# Fitting a minibinder to a YwqK family antitoxin

How can a small helical protein cover hydrophobic patches without stranding the charges beside them? That was the problem posed by a YwqK family antitoxin from unclassified Deltaproteobacteria, where the site mixed oily and charged side chains across strands, loops and a helix.

The target sequence: MLSERQTRSVARHLLFTPTKTMKMNLNTPLKLSLLLLLLGCESIPAELPAEALEQPLALTCPAGSQLAGTAGESQWCEASLDGVAVKQGPAVLWHPNGAIQMRTQYVNGTLNGLKTTWYPNGQKSGEANLLDGVEHGLAEGWHTNGQLRSRGWVNQGKPCGTLQWWDDQGKPVSCRKDLELVFGCKLTPTGAECPSCE

The 76-residue starting binder: MKLKEKIIRSLLKLFKEIAKDDPELFEIYEKVEKKVDRILKFNDGKMDFHDFLEEVDLIKEYMKDEDFLEFFENLN

Folding the sequences together gives this model.
């Protein structure tokens, strides 16, 4: 976990030696760093909160299902369907540091219901809804500091309607070019407009 | 055919090339690649919209903006 914080800073070499200076040379390098920050829709990495959990909590399966997998890696509940084990009920994935990474729900072997994700520091990173194995409904995301990052709807795996995005200071942003190029959305000052949810 | 999954794997290939001569950055690449592999295995080979955007945002933090934008502009 420590290496991820340090390595995030490394990818922004001009910014990683305290976020204000790379070399404490405030003339040319600082001006270039400020220019780079102004040219794009970059998010400056926020400081991570307190240390993440070190020990994973094993998944508990409802009556009629059996636990499978390994705590600290992934676990899921299984039930028998005509003599074949299928995923039924909750499933969890852990980060390498032992914090929960993802929790999903299965119905007769298919993803169905609420999906929740977390950063390694224990902060919720996302929530989405699955219907018959496909993302459908409200989807929300959060920054590592707990501020809302995104909100929008999905229809059968594709974003639809109005999407909203914010930087980690709560300011609306509209620099998701990948949405425009991949999903046919049009960028707006505060997010994107995607094809109708109908 | 799974468009989001193909895109993320192609983006990871680009990230690998960027990181190949920087041992600290290459360590990050390996962690992200392993994270993507674990997510795909856990989700039956699928990456939903939220997973895709989260992993794209994570990789973006370690790339120059111009490299990131050029990648998506060339996808067609």
């Amino acid at each position: 976990m420590l290496s991820e914080r340090q390595t995030r800073s490394v990818a922004r070499h001009l910014l990683f030696t305290p976020t204000k200076t790379m070399k404490m040379n405030l003339n040319t390098p600082l001006k270039l760093s400020l220019l780079l920050l102004l040219l794009g829709c970059e998010s400056i990495p926020a400081e991570l909160p307190a240390e993440a959990l070190e020990q994973p909590l094993a998944l508990t399966c409802p009556a009629g299902s059996q636990l499978a997998g390994t705590a600290g890696e992934s676990q899921w509940c299984e039930a028998s369907l005509d003599g074949v084990a299928v995923k039924q009920g909750p499933a969890v994935l852990w980060h390498p540091n032992g914090a929960i990474q993802m929790r999903t729900q299965y119905v007769n072997g298919t993803l169905n219901g609420l999906k929740t994700t977390w950063y390694p520091n224990g902060q919720k990173s996302g929530e989405a809804n699955l219907l018959d194995g496909v993302e459908h409904g409200l989807a929300e995301g959060w920054h590592t500091n707990g501020q809302l990052r995104s909100r929008g709807w999905v229809n059968q795996g594709k974003p639809c309607g109005t999407l909203q995005w914010w930087d980690d200071q709560g300011k609306p942003v509209s620099c998701r070019k990948d949405l425009e190029l991949v999903f046919g959305c049009k960028l707006t000052p505060t997010g994107a407009e995607c094809p109708s949810c109908e | 055919m799974k468009l989001k999954e193909k895109i993320i794997r192609s983006l990871l290939k680009l990230f690998k090339e960027i990181a190949k001569d920087d041992p600290e950055l290459f360590e990050i690449y390996e962690k992200v690649e392993k994270k993507v592999d674990r997510i795909l295995k856990f989700n039956d080979g699928k990456m939903d919209f939220h997973d895709f955007l989260e992993e794209v945002d994570l990789i973006k933090e370690y790339m120059k903006d111009e490299d990131f934008l050029e990648f998506f502009e060339n996808l067609n």

In the starting model, binder helix 2 laid F42 against the target's strands, helix 3 set F49 among nonpolar side chains, and helices 1 and 4 met the target helix around V182. Every structure and outcome here was computed, and none was measured. Each variant was built from and compared with the best design so far, the incumbent. Replacements always refer to binder residues.

## 1. R38->K/F42->L

In helix 2, R38 hydrogen-bonded to target Q101 and the W94 backbone, while F42 covered a target patch including V92, L93 and M102. Predicted binding was much weaker, and the starting design stayed.

The model could not place this variant reliably. Lysine offers fewer hydrogen-bonding options than arginine, and leucine less surface than phenylalanine, so either could have been responsible.

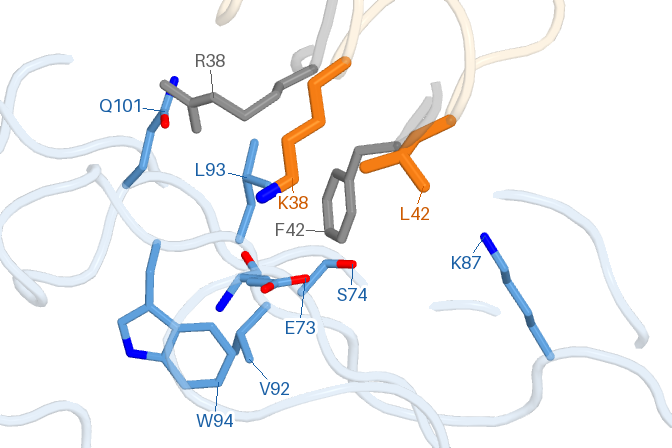
R38->K/F42->L is overlaid on the earlier pose, with old side chains gray, new ones orange, and target residues including L93, W94 and Q101 blue. Only one of the repeated predictions is pictured each time, with dashes for its possible hydrogen bonds; only those that persist from model to model count as bonds in the text.

## 2. I39->S

I39, also in helix 2, rested against target M102. The calculation favored serine, and this variant became the incumbent.

S39 hydrogen-bonded to target Q101. The pose shifted, letting binder F49 reach target L163 and binder K46 bond to the target's G133 backbone. A small polar group probably suited the neighboring glutamine, though the repositioning may also have helped.

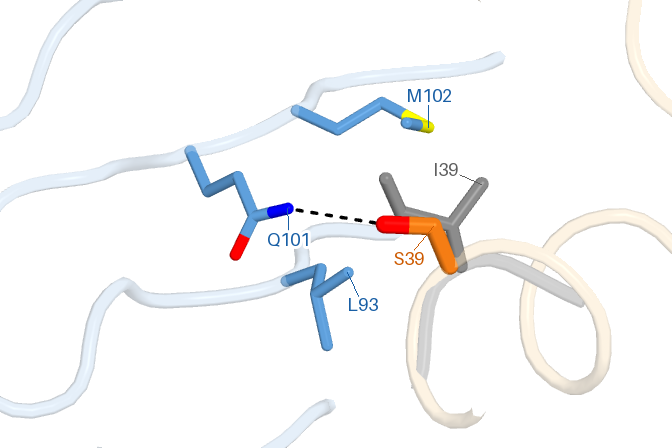
I39->S is shown with target L93, Q101 and M102.

## 3. E24->K/K35->Q

Within helix 2, E24 had no consistent target partner and K35 only grazed target Q101. The pair was predicted to be very damaging and was dropped.

No dependable pose emerged, a result that these sparse contacts did not explain.

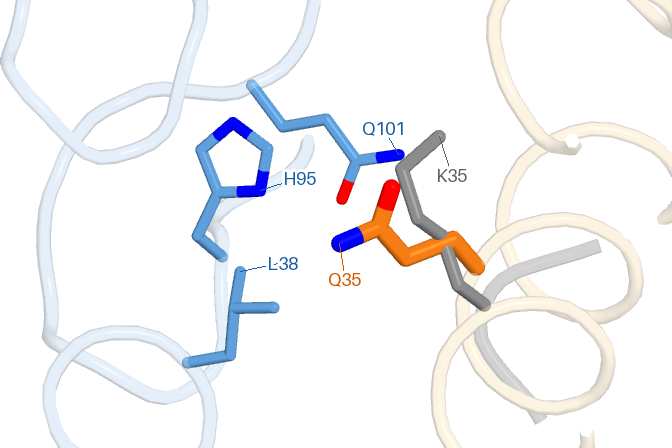
K35->Q is overlaid on the earlier pose near target L38, H95 and Q101.

## 4. L3->D/R38->F/F52->G

L3 in helix 1 brushed target V182, R38 bonded to the target's W94 backbone, and F52 in helix 3 leaned on target F183. By the model, this variant was far less likely to bind, so the incumbent held.

Its placement was uncertain. Plausible causes included a charge beside valine, a lost hydrogen bond donor, and a glycine that removed a ring and could loosen the helix.

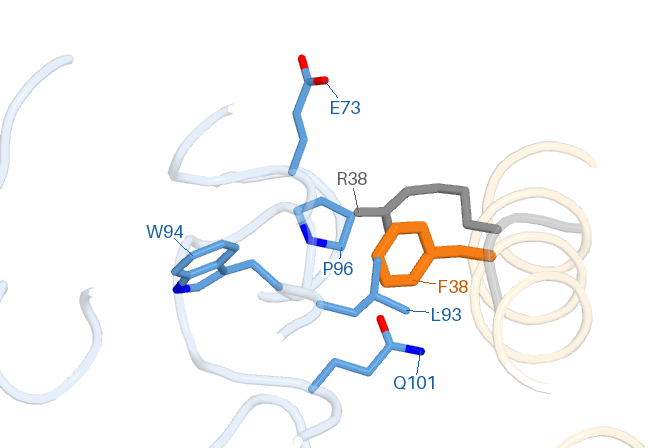
R38->F is overlaid on the earlier pose beside target W94, P96 and Q101.

## 5. D48->T/E54->L

Loop residue D48 formed a salt bridge with target K115 but sat near the negative target E135. E54 in helix 3 skimmed target Y119, S125 and R149. The predicted effect was positive, and both replacements were kept.

T48 lay against target E135 and L54 against target Y119, although the salt bridge and binder K46's hydrogen bond were lost. Relief of charge repulsion, added nonpolar contact, or both may have outweighed those losses.

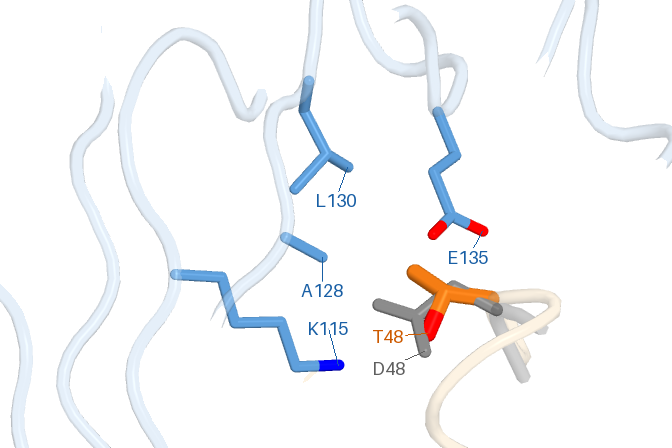
D48->T appears among target K115, A128, L130 and E135.

## 6. H50->L/F52->W

In helix 3, H50 hydrogen-bonded to target T117 and touched G126, while F52 met target F183. Predicted binding was stronger, making this the incumbent.

L50 spread over target G126, E127 and A128, with its backbone bonding to E135. W52 contacted target V182 and F183 and hydrogen-bonded to D178. As the pose adjusted, binder T48 gained a bond to target K115. Leucine may have fitted the strand's small residues, while tryptophan offered both a ring and a donor, but their contributions were not separated.

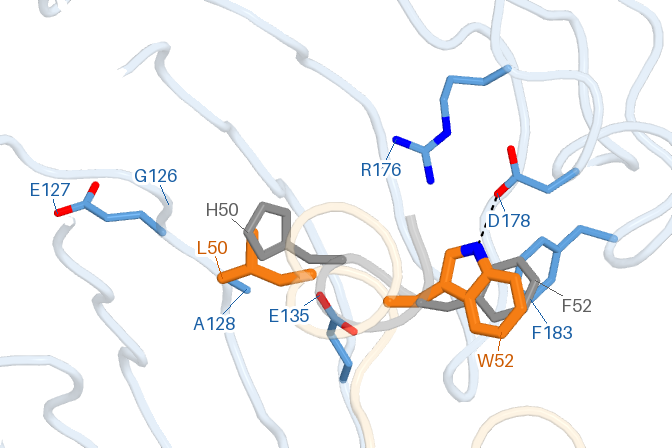
H50->L/F52->W is shown with target G126, E127, A128, D178 and F183.

## 7. F68->Q/F72->H

Both helix 4 rings touched target D178, and F72 also covered target L181 and V182. The calculation strongly disfavored the pair, and the phenylalanines stayed.

Neither new side chain held a lasting contact, and in the shifted pose binder L69 left target K177. This face of helix 4 probably needed hydrophobic bulk at one or both positions.

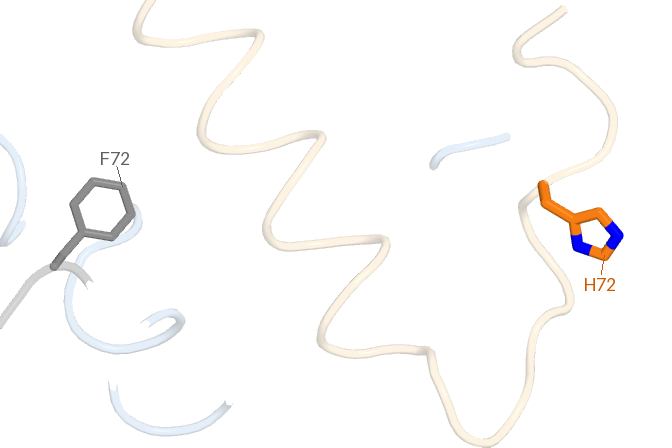
F72->H is shown with the old binder overlaid on the new pose and no target residue near enough to draw.

## 8. K35->L/L54->I/E73->D

K35 lightly touched target Q101, L54 now sat against target T117, and E73 in helix 4 grazed target L181. The predicted effect was sharply negative, and none was retained.

The model settled on no trustworthy arrangement. Isoleucine branches close to the backbone and may have fitted less well than leucine, but the other replacements could not be excluded.

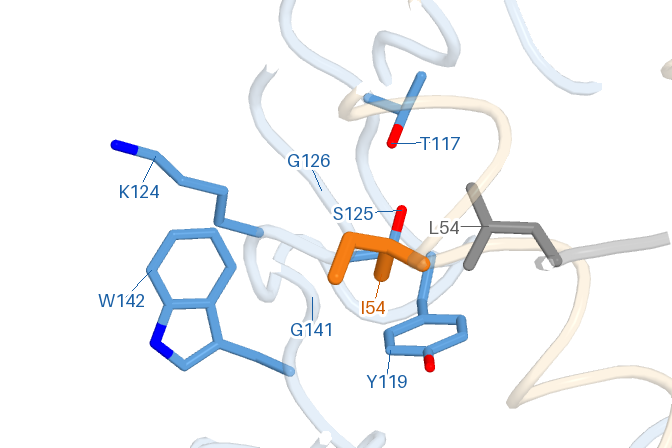
L54->I is overlaid on the earlier pose near target T117, Y119 and S125.

## 9. F49->K/D51->Q/F72->V

F49 nestled among target V154, P159, L163, L179 and F183. D51 in helix 3 paired with target K115, and F72 lay over target D178, L181 and V182. Predicted binding was far weaker, leaving the incumbent in place.

There was no reliable pose to inspect. Putting lysine in an oily pocket was probably costly, though removing a salt bridge and shrinking F72 could also have mattered.

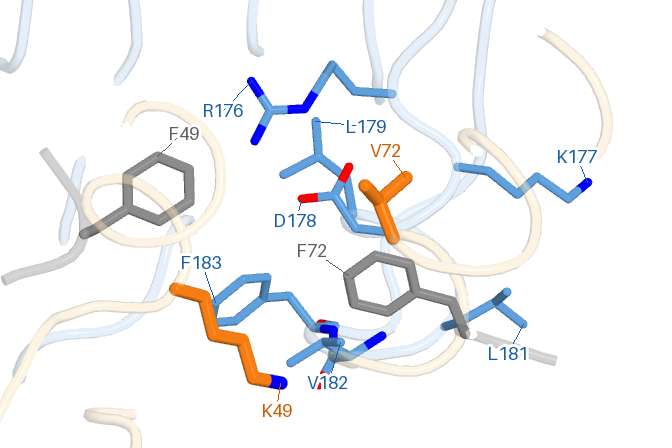
F49->K/F72->V is overlaid on the earlier pose beside target L179, L181, V182 and F183.

## 10. L50->S/W52->F/D57->W

L50 covered target G126 through A128, W52 bonded to target D178, and D57, further along helix 3, formed salt bridges with target R149 and R176. This combination was heavily disfavored by the calculation and discarded.

The binder adopted a different pose: S50 brushed target R149, F52 had no stable partner, and W57 met target I44. Phenylalanine had served at position 52 in earlier incumbents, so the other replacements, or the combined losses, seemed likelier causes.

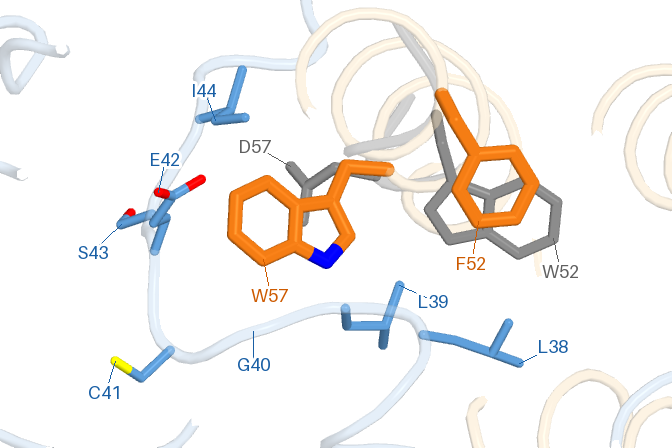
W52->F/D57->W is shown near target L38 through I44, with the old binder overlaid on the new pose.

## 11. F49->H/V56->I

F49 occupied its hydrophobic pocket, and V56 in helix 3 touched target R176. The model rated the variant much less likely to bind, and it was set aside.

H49 kept the backbone bond to target E135 but lost the pocket contacts. The pose moved, and I56 found no regular partner. As with lysine, a more polar residue at 49 seemed a poor match, although neither was tested alone.

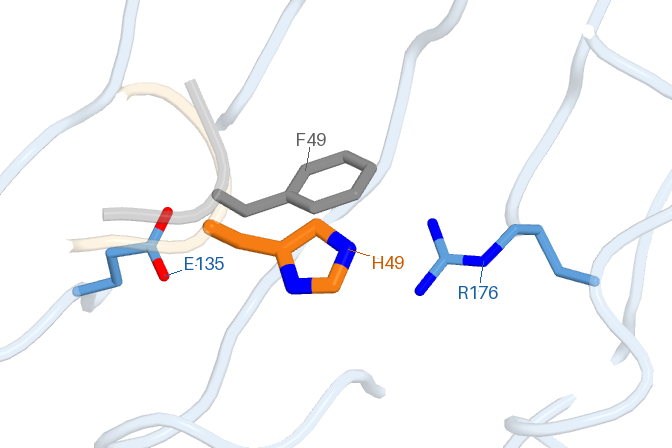
F49->H is shown with target E135 and R176, the old binder overlaid on the new pose.

## 12. K31->F/T48->N

K31 in helix 2 had no persistent contact, while T48 bonded to target K115 and touched E135. Predicted binding was weaker, so the incumbent remained.

In a shifted pose, F31 was likewise unengaged, and N48 touched target E135 without bonding to K115. Threonine's hydroxyl may have been better placed for that lysine.

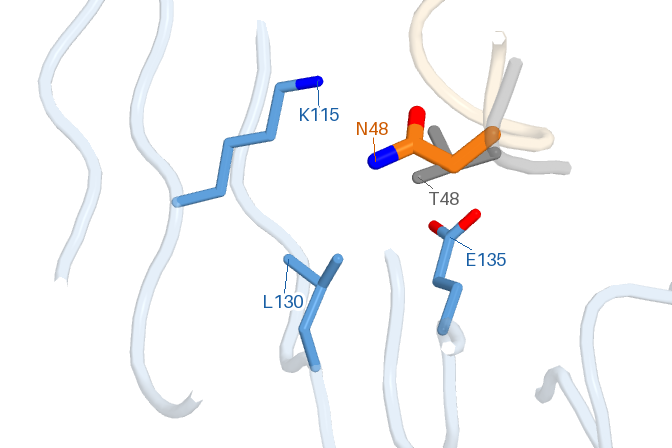
T48->N appears beside target K115, L130 and E135.

## 13. L69->N

L69 in helix 4 rested on target K177. The replacement was predicted to be tolerated, with essentially no change, and was not adopted.

N69 kept that contact, and a shift brought binder E73 against target K177 and L181. A flexible, charged lysine could apparently accommodate either neighbor.

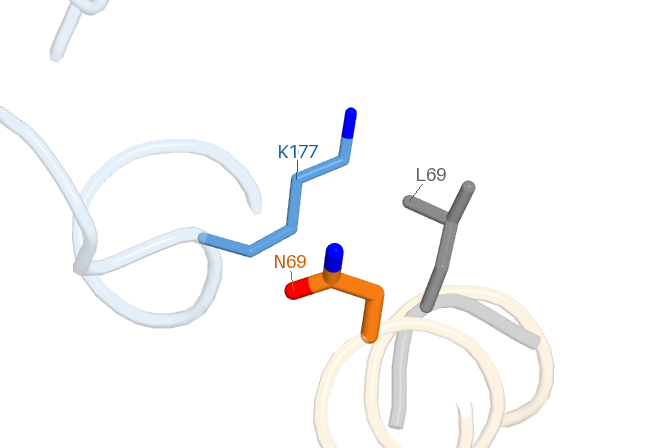
L69->N is shown with target K177.

## 14. W52->Y/L53->V/V56->T

Along helix 3, W52 bonded to target D178 and touched V182 and F183. L53 contacted target W165 and made a backbone bond to target R176, which binder V56 also touched. The trio was predicted to be advantageous and was carried forward.

Y52 preserved the bond to target D178 and contact with F183, V53 met target W165 and R176, and T56 hydrogen-bonded to that arginine. The pose shifted, adding a bond from binder K4 to the target's G157 backbone but breaking binder D57's bridge to target R149. Smaller side chains and a new hydroxyl partner for arginine may together have seated the helix better.

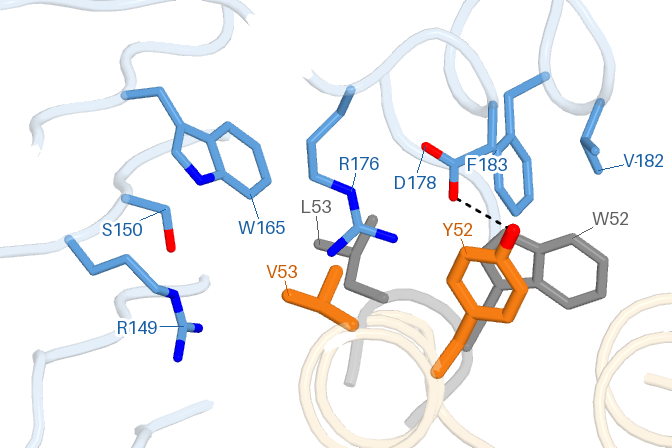
W52->Y/L53->V is shown with target W165, R176, D178 and F183.

## 15. Y62->R

Y62, at the end of helix 3, made no sustained target contact. The predicted effect was negative, and tyrosine stayed.

R62 just reached target P45, and binder D57 regained its bridge to target R149. These contacts did not account for the decline.

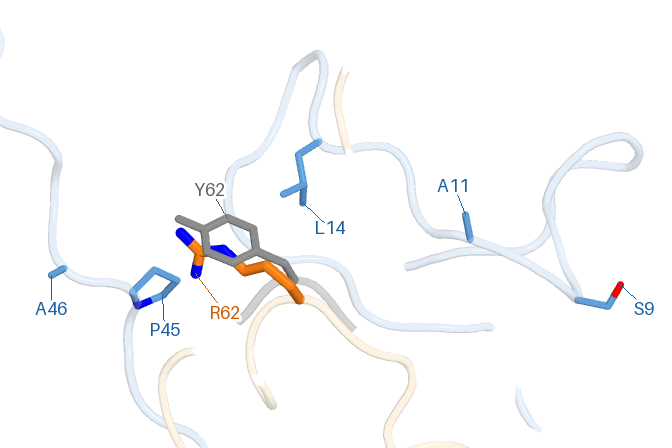
Y62->R appears near target S9, P45 and A46.

## The final design and what this target wants

Variant 14 was the overall best, with far stronger predicted binding than the start and a confidently modelled interface. It carried I39->S/D48->T/H50->L/F52->Y/L53->V/E54->L/V56->T.

Its sequence: MKLKEKIIRSLLKLFKEIAKDDPELFEIYEKVEKKVDRSLKFNDGKMTFLDYVLETDLIKEYMKDEDFLEFFENLN

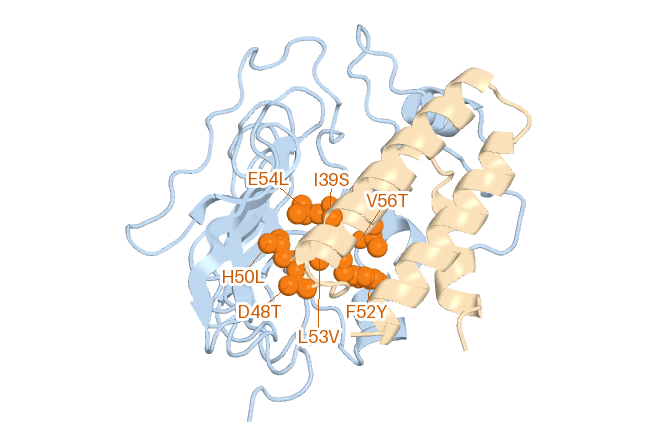
The final complex shows the target in pale blue, the binder in pale orange, and side chains that differ from the start as orange spheres.

The predictions favored keeping aromatic anchors: binder F42 on the target strands around L93 and M102, binder F49 in the pocket by target L179 and F183, and binder F72 against target V182. Leucines at binder 50 and 54 covered the strands, and valine at 53 met target W165. At 52, the favored designs offered a ring to target F183 with a hydrogen bond donor for D178.

Around these anchors, the calculation preferred small hydroxyl side chains at binder 39, 48 and 56, facing target Q101, K115 and R176 respectively. Binder R38 kept its bond to the target's W94 backbone, and binder D44, D51 and D57 paired with target K87, K115 and R176.

The predictions argued against shrinking the anchors or making them polar, stripping away paired polar groups, and leaving an acid beside target E135. Most replacements were made in groups, so these preferences remained inferences, and only I39->S showed a predicted benefit on its own.